# Mutations at the helix and strand face of an acyl-CoA thioester hydrolase

## The two chains and the site

The target is an acyl-CoA thioester hydrolase from Actinomycetes, an enzyme that cleaves the thioester bond of acyl-CoA molecules. The binder is a minibinder of 63 residues.

Target: MSDFADPPPKRSDFGVLWPITTRWSDNDAYGHVNNVTHYSWFDTAVNGWLMRATGADIRRLSAIGVVAETGCRYLSELSFPDEVEVGIGLRRLGNSSVTYGLAVFGNGSEQPASLGRFVHVYVDRETRITVPVPEEIRAALRQL

Starting binder: SEYRRAALRAILAFAREEAASGGRGLIGKEVTFRFDPADPEPHSLLISFGPEELVRRSEALLS

The predicted pose of the binder on its target:
Amino acid sequence: MSDFADPPPKRSDFGVLWPITTRWSDNDAYGHVNNVTHYSWFDTAVNGWLMRATGADIRRLSAIGVVAETGCRYLSELSFPDEVEVGIGLRRLGNSSVTYGLAVFGNGSEQPASLGRFVHVYVDRETRITVPVPEEIRAALRQL
Amino acid sequence: SEYRRAALRAILAFAREEAASGGRGLIGKEVTFRFDPADPEPHSLLISFGPEELVRRSEALLS
């Protein structure tokens, strides 16, 4: 069973769009954004949004989200200097894990260039033992 | 920090090899990386392609 939506969500389906500034170095030798850059965009969007939504530096919390899974389904190519946005949605909020559904849009298109699946597992920052998702993170996630 | 950078380098190297081998991008494909959250320094990672998981461990991608 695919972990990605079919049909893909549209830009207008997302209440949260995180802007990404593309860089000249994002393009590979074939003139398109390197495939691995999409994973960096997912990581940036999720963590950036969490910091904004909580009003906190989430890196200083006693429980931190570590990446357990990051996946991408590629739909079309992007190139510098496309205007890129990452749509952020919540697919599942578990006891200790959060699964985000993401989509990358170029130049205001309603159709995504890629879909993302991104999983945080919360652990104690010192012991790395799995812990429940902190309440301030849960509260922010309810806004999605 | 060193763990996350090493994992990203491995992901980058893998994606570049896949793109170069076909001369095509990964359009229509799904590539997922899974990490052990309890492992502070990964010695391997799991990679899957599409709905059917293809488990791949490669310590060479992390060196």

The structures and the outcomes here are all computed, so real experiments could tell a different story.

The site combines a target helix (Asn35, Val36, Tyr39, Ser40, Asp43) with a strand running from Val66 to Tyr74. Nearby lie Phe4, Asp28, Leu75 to Glu77, Val121 and Arg128. In the starting model, binder strand 1 pairs with the target strand through backbone hydrogen bonds, while binder helix 1 rests near the target helix. Each mutant below is compared with the reference, meaning the best-ranked design up to that point.

## The loop into strand 1, and the strand's first half

What happens when Leu26→Val, in the loop before strand 1, is combined with Lys29→Val, in the strand? The modelled interface deteriorates, and the reference stays. There, Leu26 packs against target Asn35 and Tyr74, and the backbone of Lys29 hydrogen-bonds with that of Tyr74. The model settles on no placement for either valine. Valine is smaller than leucine, which may weaken the loop's packing, but the pair cannot be separated.

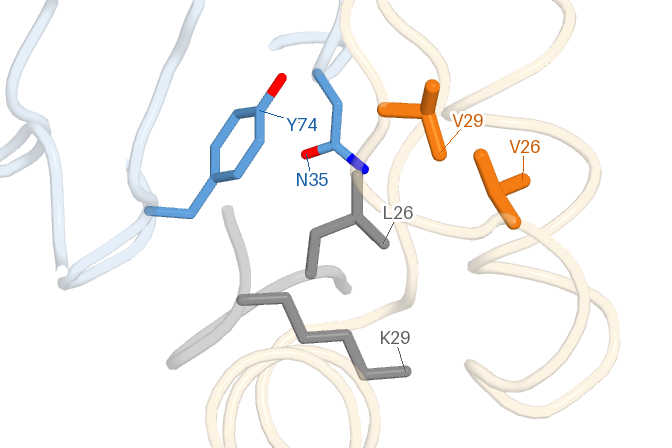
Close-up of Lys29→Val and Leu26→Val laid onto the earlier design's pose, with target Asn35 and Tyr74; the old side chains are gray, the new ones orange and the target's residues blue. The close-ups each come from a single predicted structure, whose polar contacts are dashed; a bond that most other predictions lack is treated as absent in the text.

Does Leu26→Val fare differently beside Glu30→Lys, one position further along the strand? This mutant also underperforms in silico and is set aside. In the reference, Glu30 forms a salt bridge with target Arg73 and packs on Phe4. Lysine reverses the charge, so it would probably repel Arg73, though neither new side chain is placed reliably and either mutation could contribute.

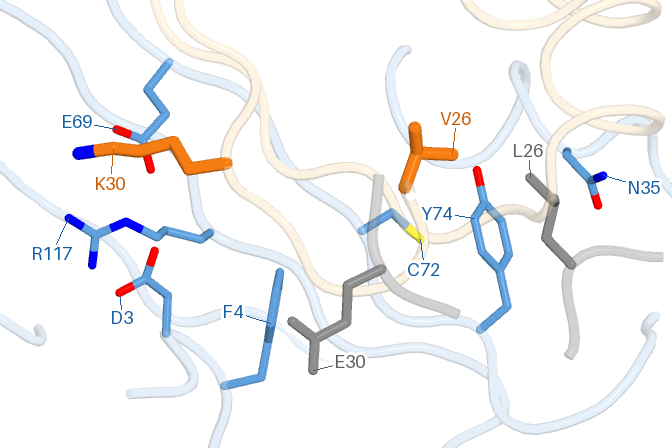
Close-up of Glu30→Lys and Leu26→Val laid onto the earlier design's pose, with target Phe4, Asn35, Glu69 and Tyr74 among the residues drawn.

And if position 26 changes alone, by Leu26→Arg? The mutation is computed to be unfavorable, and leucine remains. Here the effect belongs to one residue: a greasy side chain touching Asn35 and Tyr74 gives way to a long, charged one with no dependable modelled position. The likely cost is the loss of hydrophobic packing.

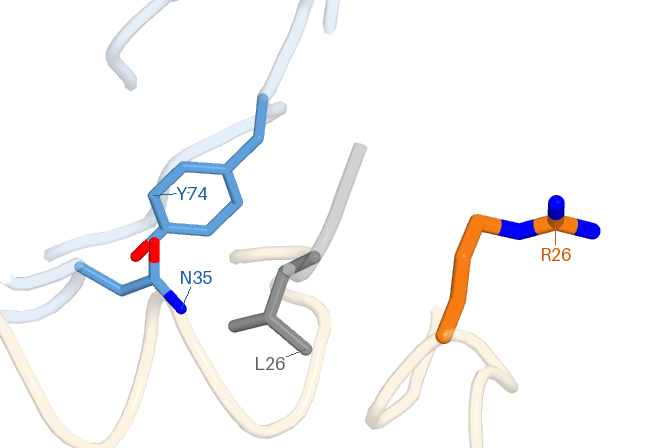
Close-up of Leu26→Arg laid onto the earlier design's pose, with target Asn35 and Tyr74.

What does one extra carbon do in the middle of the strand, with Val31→Ile? The predicted effect is neutral, so the reference keeps valine. Both residues use their backbone to hydrogen-bond to target Tyr39 and to the backbone of Cys72. Two similar hydrophobic side chains are apparently interchangeable here.

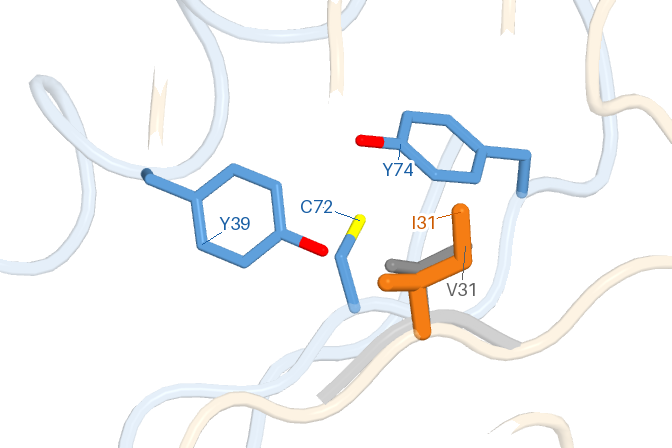
Close-up of Val31→Ile, with target Tyr39, Cys72 and Tyr74.

## Helix 1, the far end of the strand, and the loops

Can helix 1 take Ile11→Glu while strand 1 takes Phe35→Tyr? The modelled interface improves, and this double mutant becomes the reference. Ile11 gives up its packing on target Val36 and Tyr39, and Glu11 makes no steady contact. Tyr35 keeps everything Phe35 had: packing on Val67 and Ala68, and backbone pairing with Ala68. Elsewhere, Phe14 now packs on Asn35 and Val36, and Glu18 hydrogen-bonds to Asn35, while Ile27 loses Glu77 and Arg34 its salt bridge with Asp3. The new helix contacts may explain the gain, but the two mutations share the credit.

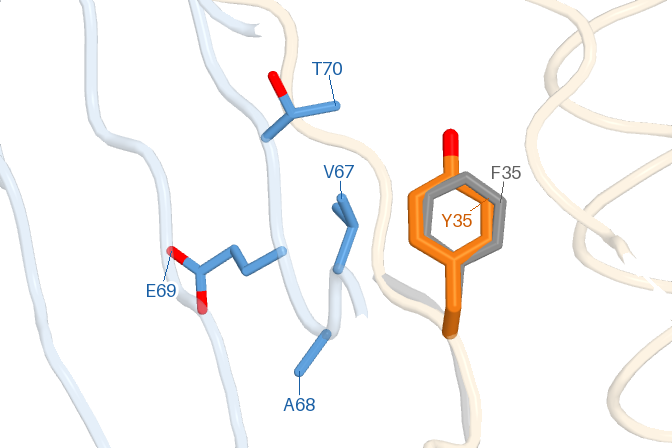
Close-up of Phe35→Tyr, with target Val67, Ala68, Glu69 and Thr70.

How much does a single methyl group matter in the loop after helix 1, with Gly23→Ala? The mutant is predicted to destabilize the complex by a large margin, and glycine stays. The backbone of Gly23 hydrogen-bonds to target Asn35 in the reference, whereas the alanine cannot be placed with confidence. Perhaps the loop has no room for even a small side chain.

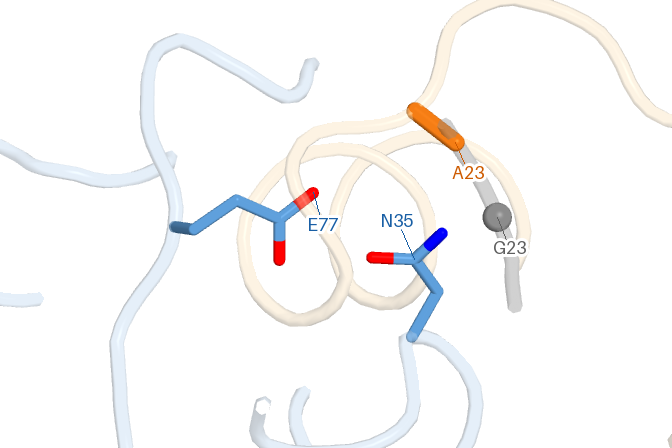
Close-up of Gly23→Ala laid onto the earlier design's pose, with target Asn35 and Glu77.

What if two isoleucines are trimmed together, Ile27→Val in the loop and Ile47→Val in helix 2? The double mutant outperforms the reference in silico and replaces it. Yet contacts shrink: residue 27 goes from touching target Tyr74, Leu75 and Ser76 to Leu75 alone, and residue 47 keeps Asp43 but drops Tyr39. The contact changes do not explain the improvement, nor show which valine matters.

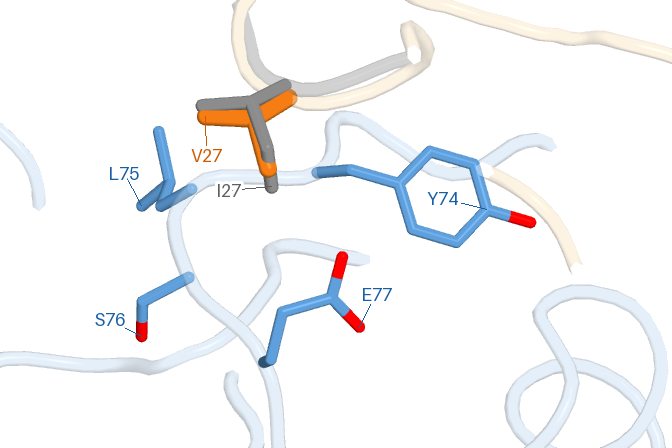
Close-up of Ile27→Val, with target Tyr74, Leu75, Ser76 and Glu77.

Can trimming go further, with Val27→Ala, joined by Pro37→Ser in the loop after strand 1? The predicted effect is strongly negative, and neither mutation is kept. Val27 packs on target Leu75; Pro37 packs on Val121, and its backbone hydrogen-bonds to Arg128. Both replacements offer less hydrophobic surface, a plausible shared cause, but neither is modelled reliably and their effects cannot be divided.

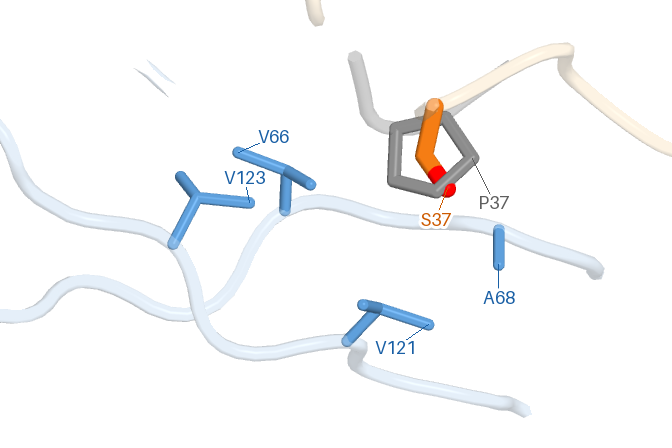
Close-up of Pro37→Ser, with target Val66, Ala68, Val121 and Val123.

Would a larger hydrophobic residue suit that loop better, as in Pro37→Leu? The modelled interface deteriorates, so proline remains. Leu37 holds on to Val121 and adds Ala68, and binder Pro42 now touches Arg128. What disappears is the backbone hydrogen bond from position 37 to Arg128, which may outweigh the added packing.

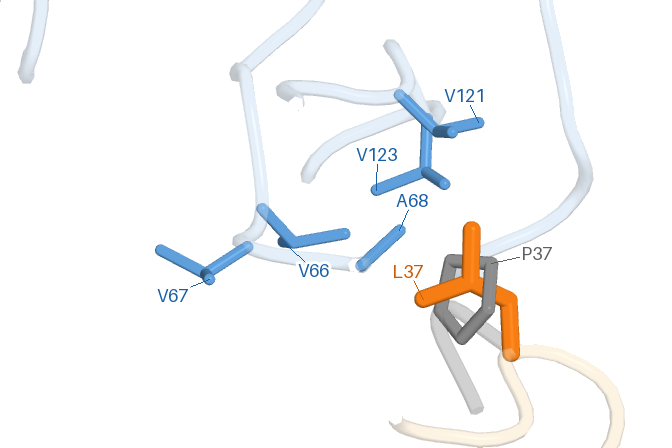
Close-up of Pro37→Leu, with target Val66, Val67, Ala68, Val121 and Val123.

What can Ser21→Thr do near the end of helix 1? It is computed to be favorable, and Thr21 joins the reference. The residue itself only grazes target Tyr30, before and after. Elsewhere, Val31 picks up packing on Tyr74, while Gly23 loses its hydrogen bond to Asn35. With one contact gained and one lost, the reason stays open.

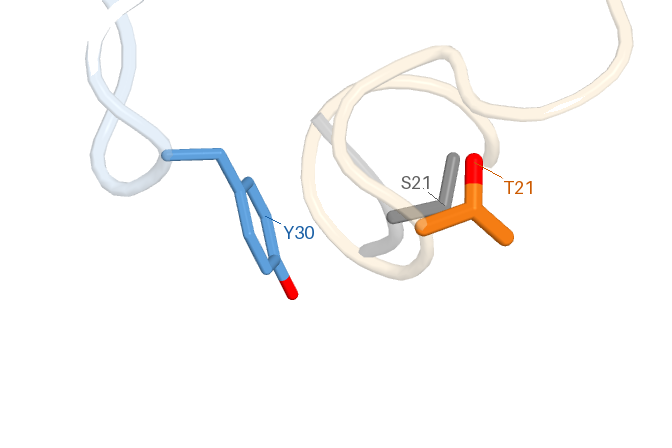
Close-up of Ser21→Thr, with target Tyr30.

## Strand 1 and its neighbors

Does strand 1 accept a hydrophobic residue in Lys29→Ile? This mutant underperforms by a wide margin in silico, and lysine stays. The recorded contact of Lys29 is backbone pairing with target Tyr74, which any residue could make in principle, but the model finds no trustworthy position for isoleucine. Losing the positive charge may matter, though no side-chain contact shows why.

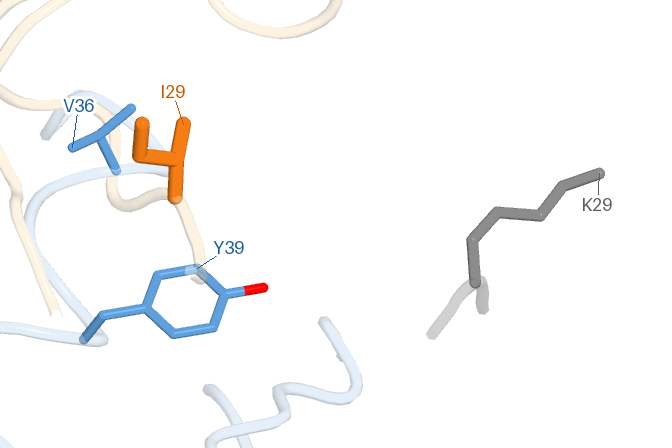
Close-up of Lys29→Ile laid onto the earlier design's pose, with target Val36 and Tyr39.

What if the strand's center becomes more polar, through Val31→Arg and Thr32→Asn? The pair is predicted to destabilize the complex severely, and both are rejected. Val31 packs on target Tyr74 and pairs with Cys72 through its backbone; Thr32 packs on Glu69 and Gly71. Neither new residue is placed convincingly. A charged arginine probably suits valine's spot poorly, but the share owed to asparagine is unknown.

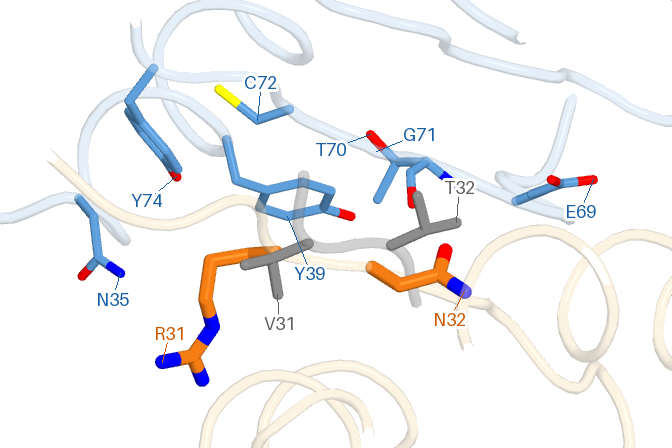
Close-up of Val31→Arg and Thr32→Asn, with target Tyr39, Glu69, Gly71, Cys72 and Tyr74 among the residues drawn.

Can the helices flanking the strand swap character, with Glu18→Tyr in helix 1 and Leu46→Gln in helix 2? The predicted effect is heavily negative, and the reference is unchanged. Glu18 hydrogen-bonds to and packs on target Asn35, while Leu46 packs on Tyr39. Both replacements lack a settled pose. Putting polar glutamine where leucine meets an aromatic ring is a likely cost, but the mutations are not tested apart.

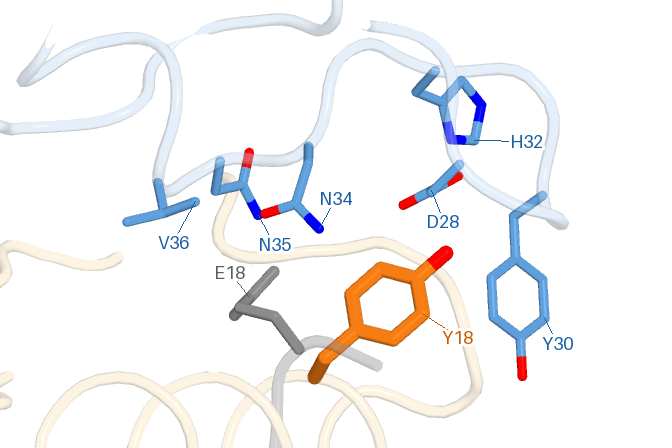
Close-up of Glu18→Tyr, with target Asp28, Tyr30, Asn34, Asn35 and Val36 among the residues drawn.

If the charge at position 30 is kept but the side chain shortened, by Glu30→Asp, does the reference hold its rank? The mutant falls far behind it in silico, and glutamate stays. Surprisingly, Asp30 retains the salt bridge with target Arg73 and the packing on Phe4, and Val47 even gains Tyr39. The listed contacts do not account for the drop; the shorter reach may simply fit less well.

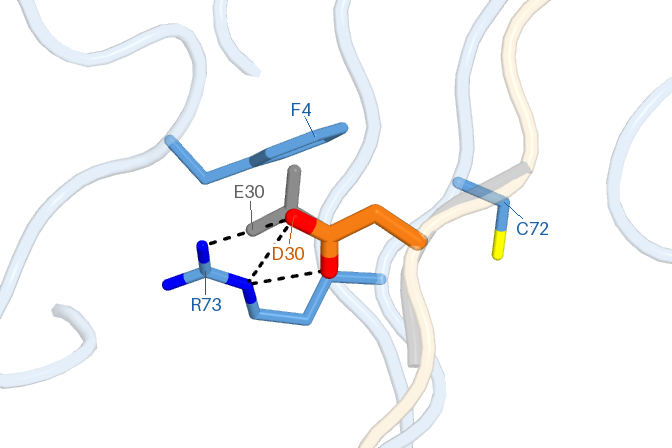
Close-up of Glu30→Asp, with target Phe4, Cys72 and Arg73.

How does the strand take an aromatic residue, Lys29→Tyr, alongside Pro37→Asp in the following loop? The modelled interface deteriorates greatly, and both mutations are dropped. The backbone pairing of Lys29 with target Tyr74, and Pro37's contacts with Val121 and Arg128, are no longer reliably modelled. Charged aspartate is a poor match for hydrophobic Val121, but the blame cannot be assigned to one mutation.

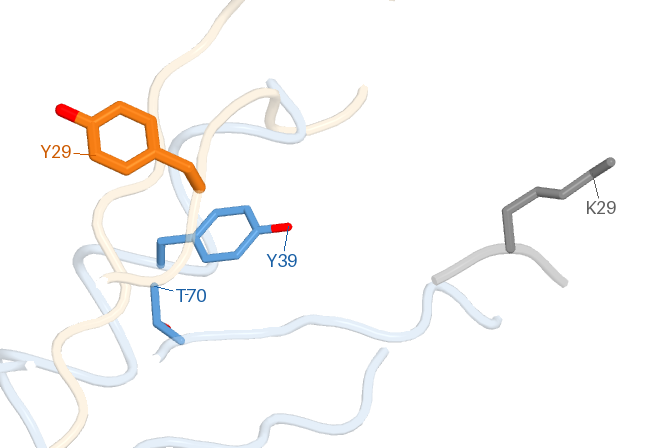
Close-up of Lys29→Tyr laid onto the earlier design's pose, with target Tyr39 and Thr70.

## Helix 1 and helix 2

Is the aromatic ring in helix 1 needed, or will Phe14→Leu do? The mutation is computed to be highly unfavorable, and phenylalanine stays. Leu14 still packs on target Asn35, Val36 and Tyr39, but its surroundings shift: Glu18 swaps packing on Asn35 for Tyr30 and sits near the like-charged Asp28, and Asp39 loses a backbone hydrogen bond to Arg128. Leucine lacks the ring's broad surface, which may be what the site misses.

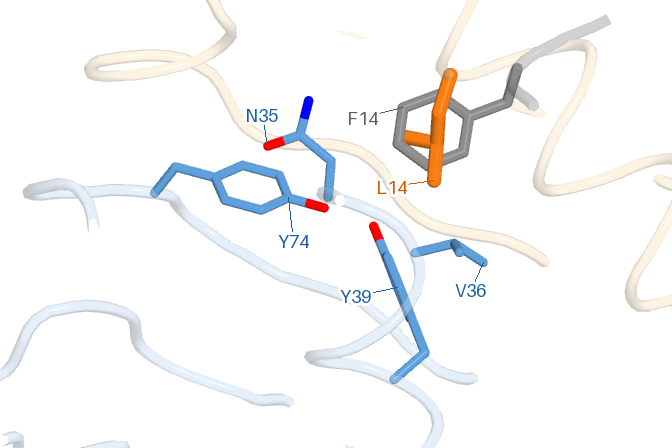
Close-up of Phe14→Leu, with target Asn35, Val36, Tyr39 and Tyr74.

What follows from Pro40→Val at the start of helix 2? The predicted effect is positive, and Val40 enters the reference. Residue 40 moves its packing from target Arg128 to Val66, a better match for a hydrophobic side chain. Glu18 and Gly23 also gain hydrogen bonds to Asn35, and Phe33 packs on Thr70, while Asp39 loses its bond to Arg128.

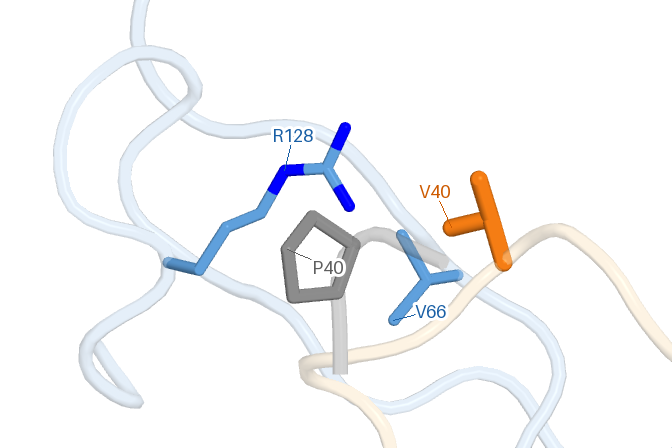
Close-up of Pro40→Val, with the old binder laid onto the new pose and target Val66 and Arg128 drawn.

This mutant is the overall best. It carries Ile11→Glu, Ser21→Thr, Ile27→Val, Phe35→Tyr, Pro40→Val and Ile47→Val, and its predicted improvement over the starting design is large.

Final binder: SEYRRAALRAELAFAREEAATGGRGLVGKEVTFRYDPADVEPHSLLVSFGPEELVRRSEALLS

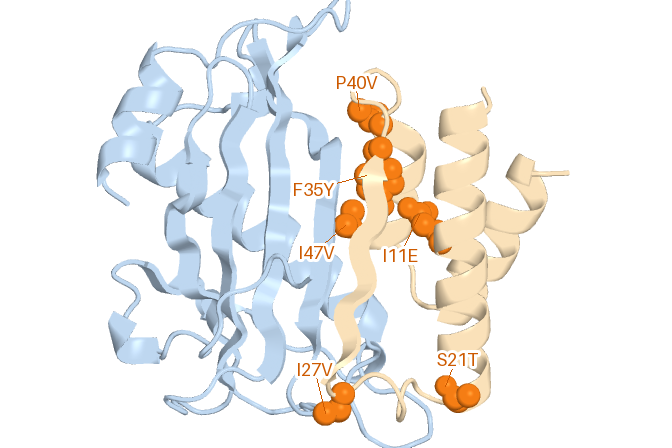
The whole final complex, target pale blue and binder pale orange, with the side chains that differ from the start as orange spheres.

## What this target wants from a binder

The predictions favor a strand that pairs with target residues Ala68 to Tyr74, flanked by helices that cover Asn35, Val36 and Tyr39. On helix 1, Phe14 should stay aromatic, since leucine alone costs a great deal. Glu18 suits Asn35, although its replacement is tested only in a pair.

In the loop, Leu26 should stay hydrophobic and Gly23 should stay glycine. Valine is acceptable at 27; alanine looks risky there, but is seen only beside a change at 37. Along the strand, keep Lys29, whose replacements all rank lower, though only isoleucine is tested alone. Keep Glu30 at full length opposite Arg73. Valine or isoleucine serves at 31, and tyrosine is tolerated at 35.

Past the strand, proline is the best choice seen at 37, and valine at 40 meets Val66. The main things to avoid are charge in the hydrophobic spots and the assumption that preserved contacts guarantee a preserved prediction: Glu30→Asp and Phe14→Leu keep their own contacts and still rank far lower.